The target was an endonuclease from Prevotella, possibly a single domain of it. Its binding site spanned helices, strands and loops, mixing basic side chains with hydrophobic patches.

Target sequence: MKNTKETWKPITCTDNVKYEVSSKGNVRNLKTGRILKPFYNTQGYARVDLTSANNDKTKKTRKLVHRLVAQTFIPNNDQSKTIINHKDENPRNNSVANLEWCTNKYNANYGTRIERVAKGKSKPIQQLDMKTGLIIATYPSLKEAGLSTGIYKSNISIVARGKGKSAGGYGWRYTK

Starting minibinder, 63 residues in three helices: SELDDFSEEEKAIAEDMFAYILARDEQPSLQQYYDLIAALQEKYGADGDDVLMILYAVLEELN

A model of the two together, with the target as the first chain:
Amino acid sequence: MKNTKETWKPITCTDNVKYEVSSKGNVRNLKTGRILKPFYNTQGYARVDLTSANNDKTKKTRKLVHRLVAQTFIPNNDQSKTIINHKDENPRNNSVANLEWCTNKYNANYGTRIERVAKGKSKPIQQLDMKTGLIIATYPSLKEAGLSTGIYKSNISIVARGKGKSAGGYGWRYTK
Amino acid sequence: SELDDFSEEEKAIAEDMFAYILARDEQPSLQQYYDLIAALQEKYGADGDDVLMILYAVLEELN
């Protein structure tokens, strides 16, 4: 039972005064003490939705937990250090002892993840008949779909993301 | 997708990233990604960590 004491401070790095953040990476409602449940992106970074303190109280502001912890607990006297590094390279460990201010060049975690995500497995993409909805072809990647059809991959991407109806006269969607 | 849950500003940032990446024949270099993040931080007044999370979501969509 003799663990490092969790400490709490109001979040002052935003105009949202309804919440506190802890030295262990927890966020709670200041009034009720209820700890918010974080959600994680695919890269494992924790986020919480905070109710805005401005004129639209039904709107929520999404905040990165590690940035809230660092901005609240870790003084930063170097304006070139604008991002937060996880010392153990585990984005789920948001305790203050694991966090540090750094520059973009220093944050090897970000560079390594960018390269990994950029070179990840390509998502197959389907070319659809606009009238029937039937699959005309499946391509192993957006790049291959563009090369095979002569249709700009940017236009294909817009359709596959649900922001357009057609590209090159076809429908497009990812297979998953 | 994660993109569907973005705010209007986050969606605008993501579309700028799509345009930048898809205009190229080759994957941008790591330095080009850092330059893009910095440019979008300045354009939108956004935190670098937040812009980076958007970049991850964009890259996953393009894979």

All structures and outcomes here were computed, and none was measured. Each mutant was made from the baseline, the best design up to that point, and its mutations were carried forward only if it improved on that baseline.

The first mutant, L40G, changed a leucine in binder helix 2 that had no steady contact with the target. As a result, predicted affinity rose, and G40 entered the baseline. The glycine made no steady contact either, so the interface did not explain the gain.

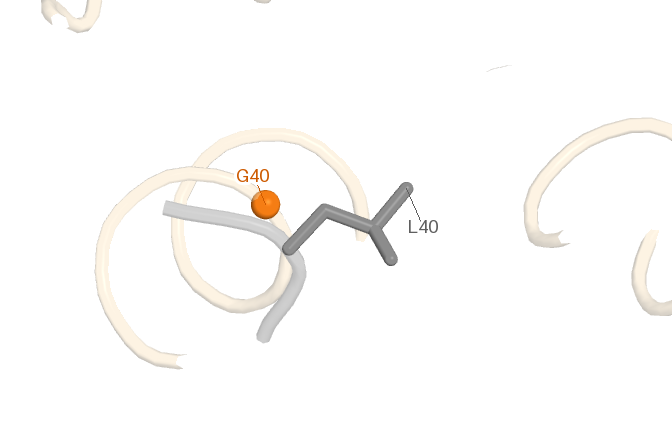
L40G, with the old side chain gray and the new residue orange; target residues, blue in close-ups, are too distant to be drawn. Each close-up shows one of several predicted models, with close polar atoms joined by dashes; the text counts only contacts that most of the models share.

R24P/E61Y altered a binder loop arginine that grazed target K153 and a helix 3 glutamate that paired with target K123, lay against R161 and made a backbone hydrogen bond to Y174. With both introduced, the predicted verdict was severe impairment. No reliable pose emerged. A lost salt bridge or a loop constrained by proline could have been responsible.

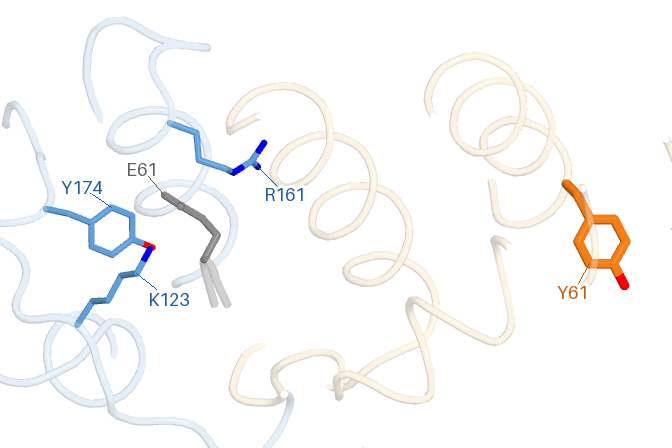
E61Y, overlaid on the baseline pose, with target K123, R161 and Y174.

D47V replaced a binder loop aspartate that rested against target R67 and formed a salt bridge with it. Following this mutation, the modelled complex was far less stable. The binder could not be placed with confidence, probably because valine offered no charge to complement the arginine.

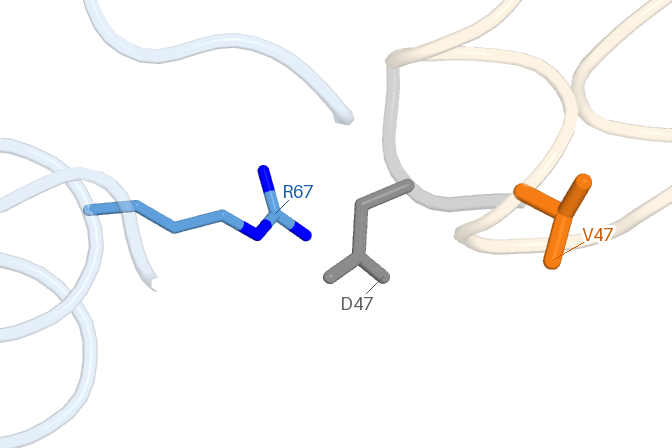
D47V, overlaid on the baseline pose, with target R67.

D49F changed a helix 3 aspartate that contacted target H66, R67 and I83, with a salt bridge to R67 and hydrogen bonds to H66 and the I84 backbone. The mutation seemed to hurt predicted binding badly. It left no dependable pose. A bulky phenyl ring could supply none of those polar bonds, which likely mattered in this basic pocket.

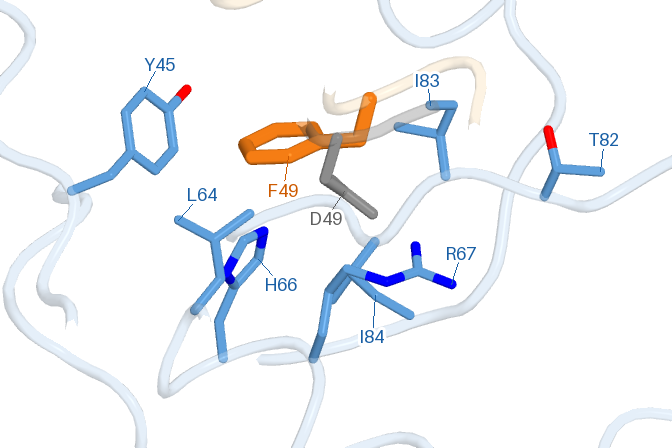
D49F among target residues including H66, R67, I83 and I84.

A38G/D49R changed the same aspartate along with a helix 2 alanine that brushed target N104. This variant was predicted to leave the binder much less able to bind. Its placement was uncertain. Repulsion between the new arginine and target R67 was a plausible cause, though glycine might also have loosened helix 2.

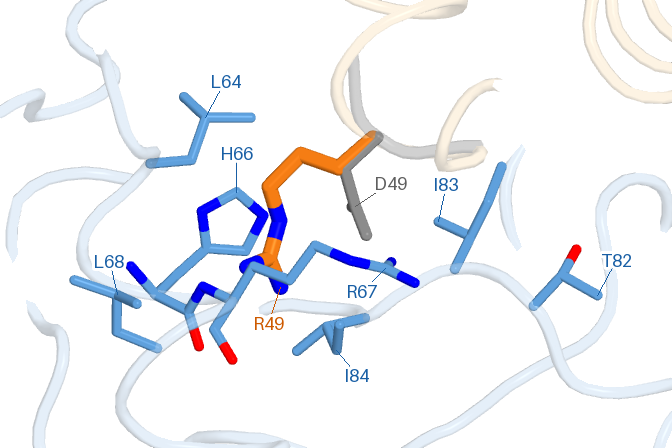
D49R, overlaid on the baseline pose, near target H66, R67, I83 and I84.

Y56L replaced a helix 3 tyrosine nestled among target Q43, Y45, R113, I114 and V117. Computed target engagement was reduced relative to the baseline. Leucine kept all those neighbors except Y45, and binder D49 stopped packing against target H66. New polar bonds elsewhere, to target K163, G111 and Y110, did not compensate, which suggested that the ring's reach to Y45 was valuable.

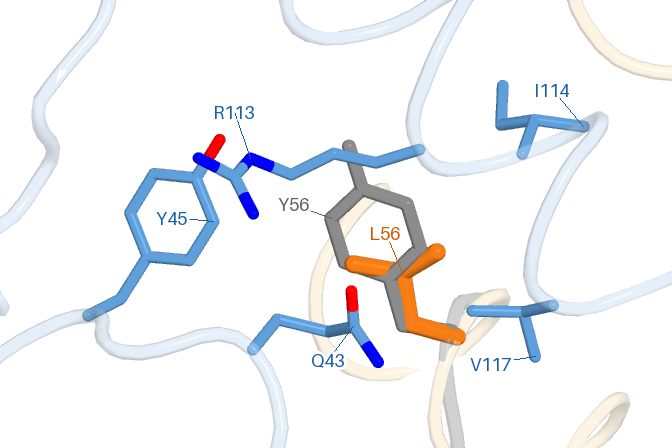
Y56L with target Q43, Y45, R113, I114 and V117.

Y34R/Y56Q changed that tyrosine again, plus one in helix 2 that leaned on target N104 and K105. As a result, much of the predicted affinity was lost. No credible pose remained. Glutamine may have been a poor substitute for the ring at position 56, and arginine may have been unwelcome near target K105.

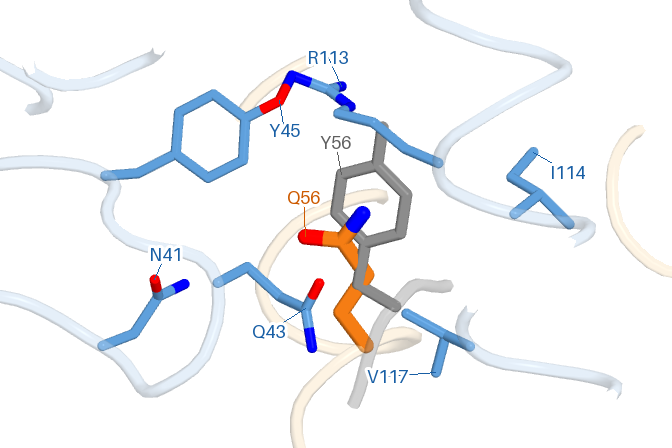
Y56Q near target Q43, Y45, R113, I114 and V117.

E15D/A38E shortened a helix 1 glutamate that paired with target R161 and touched K163, and replaced the alanine beside target N104. With these introduced, the predicted verdict was improvement, and both joined the baseline. Binder D15 formed salt bridges with both R161 and K163, while E38 only grazed N104. The second charge pair was the likelier reason, although D15 was not tested alone.

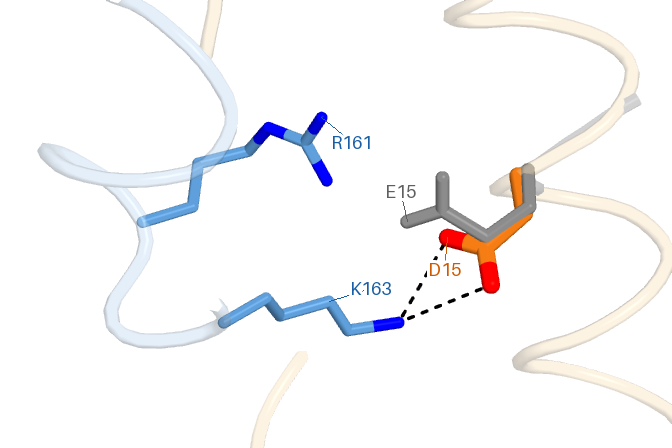
E15D with target R161 and K163.

D49F/E60Q changed the aspartate facing target H66 and R67, along with a helix 3 glutamate hydrogen-bonded to target T42 and Q43. Following these mutations, the computed complex was much less stable. The binder found no convincing position. D49F alone had behaved similarly, so little could be inferred about E60Q.

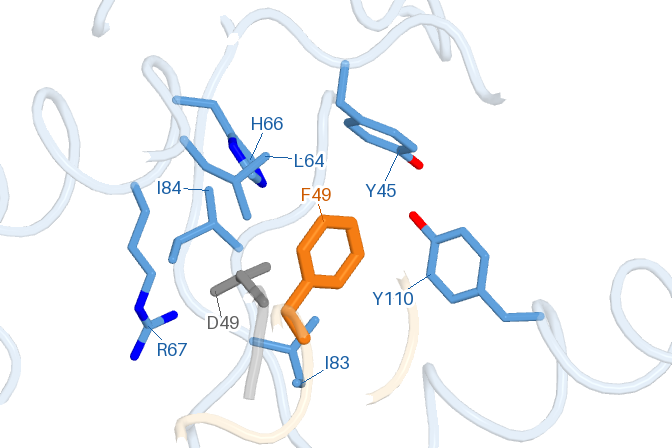
D49F near target H66, R67, I83, I84 and Y110.

L30Y/D50L replaced a helix 2 leucine lying against target I114 and a helix 3 aspartate that skimmed target L64. The pair seemed to hurt predicted binding. Binder Y30 kept I114 and added a hydrogen bond to target E115, while L50 only brushed target R47 and L64. Binder E2 and E10 gained polar contacts, but M53 lost its packing against L64. Disturbed packing may have outweighed the new bonds, with either mutation to blame.

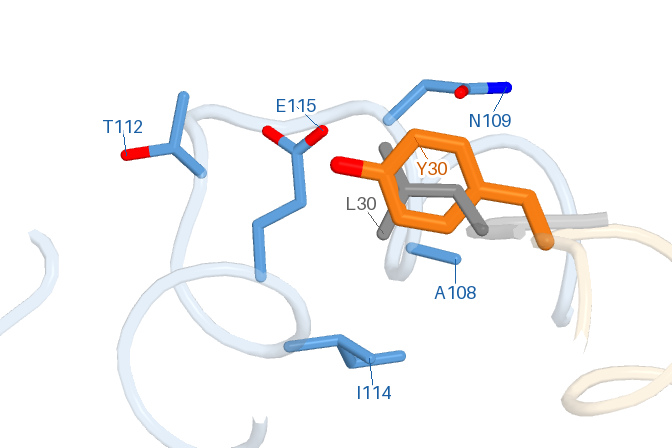
L30Y near target A108, N109, I114 and E115.

D5Y changed a loop aspartate near the binder's N-terminus that lightly touched target R62. The variant was predicted to leave the binder about as able to bind, and it was not kept. Tyrosine made no lasting contact, consistent with a peripheral position.

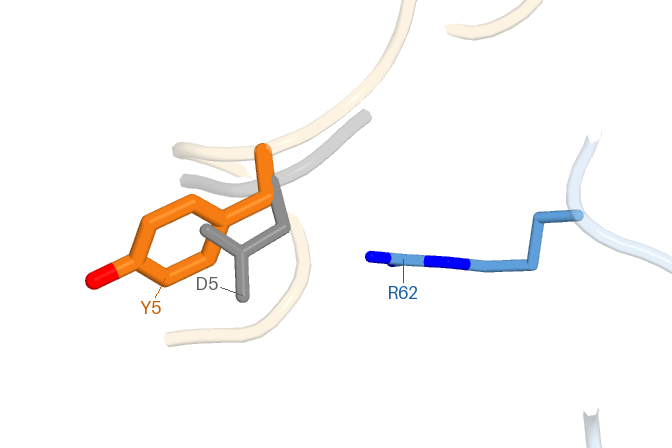
D5Y with target R62.

L3F/Y34I replaced a loop leucine without steady target contact and the helix 2 tyrosine, which by then lay against target N104, K105 and A108. Modelled engagement improved, and both mutations entered the baseline. Binder F3 still lacked steady contact, I34 kept the same three neighbors, and E38 took over from I37 in packing against target N104. The smaller isoleucine may have let helix 2 settle better, but an indirect effect of F3 was also possible.

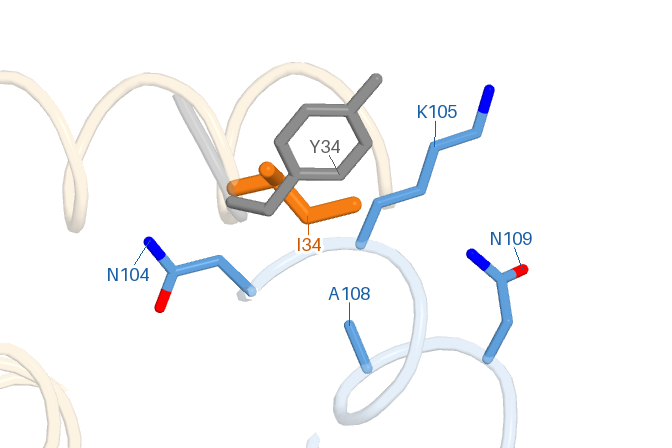
Y34I with target N104, K105, A108 and N109.

E38A/Q41M changed two helix 2 residues, the glutamate resting on target N104 and a glutamine hydrogen-bonded to target T82 and N104. Predicted affinity was neither clearly gained nor lost, so the baseline stood. Binder M41 lay against T82 without the hydrogen bonds, and A38 barely reached N104. New contacts from binder I34 and I37 to N104 may have offset those losses.

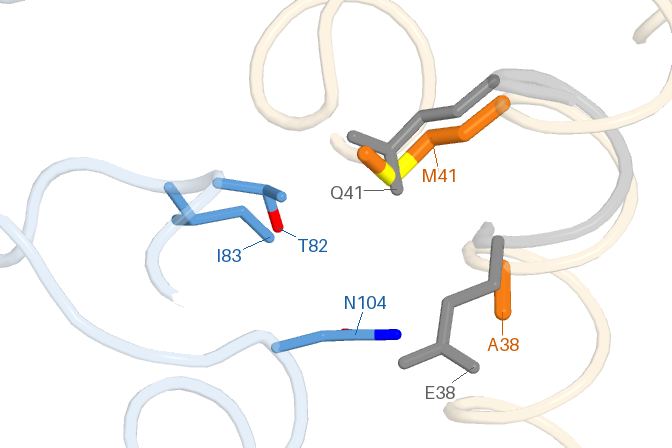
E38A/Q41M with target T82, I83 and N104.

L59P/E60I altered neighbors in helix 3: a leucine against target V117 and A118, and the glutamate that bonded to target T42 and Q43 and touched V117. With both in place, the computed verdict was strong impairment. The pose shifted, P59 had no steady contact, I60 only grazed V117, and binder Y33 lost target I114 and A118. Proline probably distorted the helix, although the missing hydrogen bonds could also have contributed.

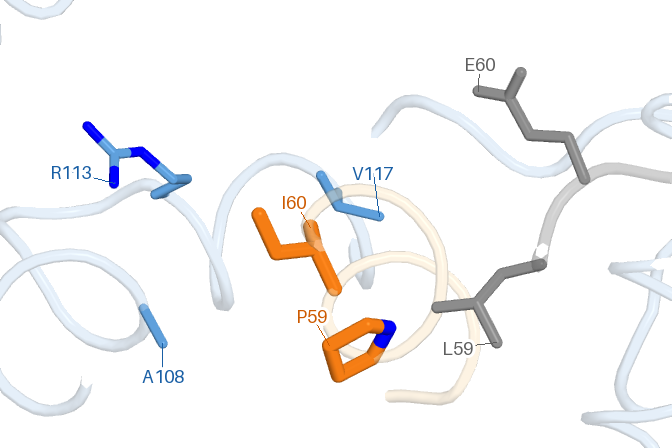
L59P/E60I, with the baseline binder overlaid on the mutant's pose, near target A108, R113 and V117.

R24E/L62P changed the loop arginine, whose backbone now hydrogen-bonded to target K153, and a late helix 3 leucine that skimmed target L142 and S157. Following these mutations, the modelled complex was less stable. Binder E24 kept the backbone bond and P62 met target K123 and Y174, but binder E61 lost its salt bridge to K123 and N63 its bond to the target V117 backbone. This suggested that proline had disturbed the C-terminus, without excluding an effect of the charge reversal.

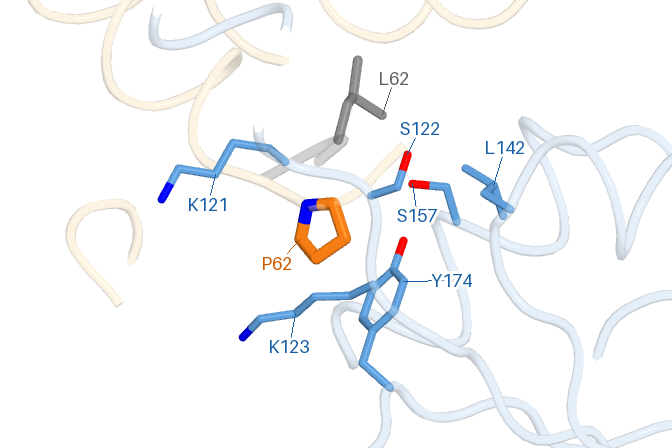
L62P near target K123, L142, S157 and Y174.

L30F/E61D replaced the helix 2 leucine, now against target A108, I114 and E115, and the glutamate that paired with target K123 and touched R161. The combination seemed to hurt predicted binding greatly. Binder F30 contacted target A108 and N109 but left I114 and E115, while D61 kept the salt bridge and lost R161. The ring may have fitted poorly, or the shorter acid may have lacked reach.

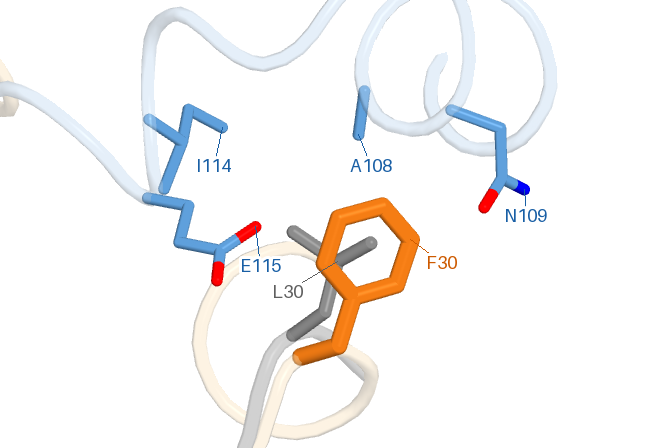
L30F with target A108, N109, I114 and E115.

Y56F removed the hydroxyl from the helix 3 tyrosine set among target Q43, Y45, R113, I114 and V117. The variant was predicted to leave the binder about equally able to bind, and it was not adopted. Phenylalanine kept all five contacts. Taken with Y56L, this implied that the ring mattered and the hydroxyl was dispensable.

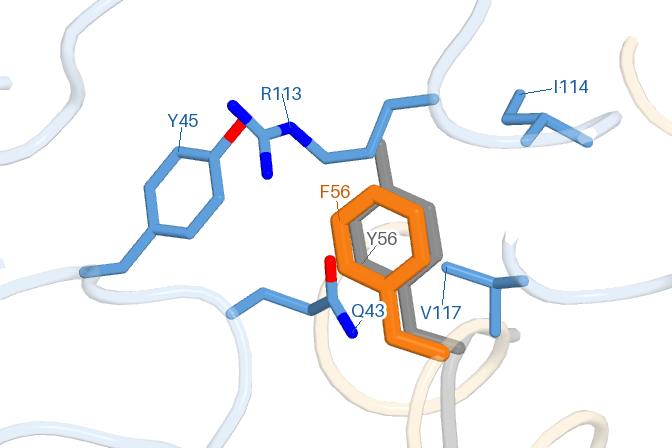
Y56F with target Q43, Y45, R113, I114 and V117.

The best design overall carried L3F/E15D/Y34I/A38E/L40G and was predicted to bind far better than the start, with a confidently modelled interface.

Final sequence: SEFDDFSEEEKAIADDMFAYILARDEQPSLQQYIDLIEAGQEKYGADGDDVLMILYAVLEELN

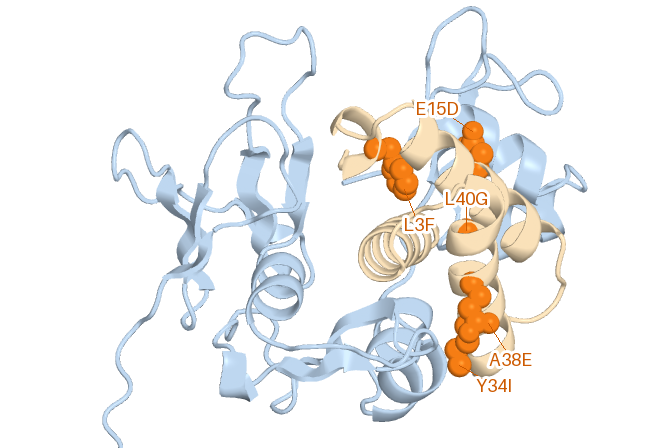
The final complex, with the target pale blue, the binder pale orange and side chains that differ from the start as orange spheres.

The predictions favored a binder that met this target's basic residues with acids. The clearest cases were binder D47 and D49 at target R67. Mutants with paired changes also supported D15 at target R161 and K163, and E61 at target K123. Binder position 56 was best served by an aromatic ring, tyrosine or phenylalanine, reaching target Y45. Nearby, binder L30, Y33, L52 and L59 covered the hydrophobic patch of target I114, V117 and A118, while E60 hydrogen-bonded to target T42 and Q43. Binder positions 3, 5, 34, 38, 40 and 41 tolerated at least some change. The predictions argued against valine at 47, phenylalanine at 49 and leucine at 56 and, from double mutants only, against arginine at 49, aromatic residues at 30 and proline in helix 3.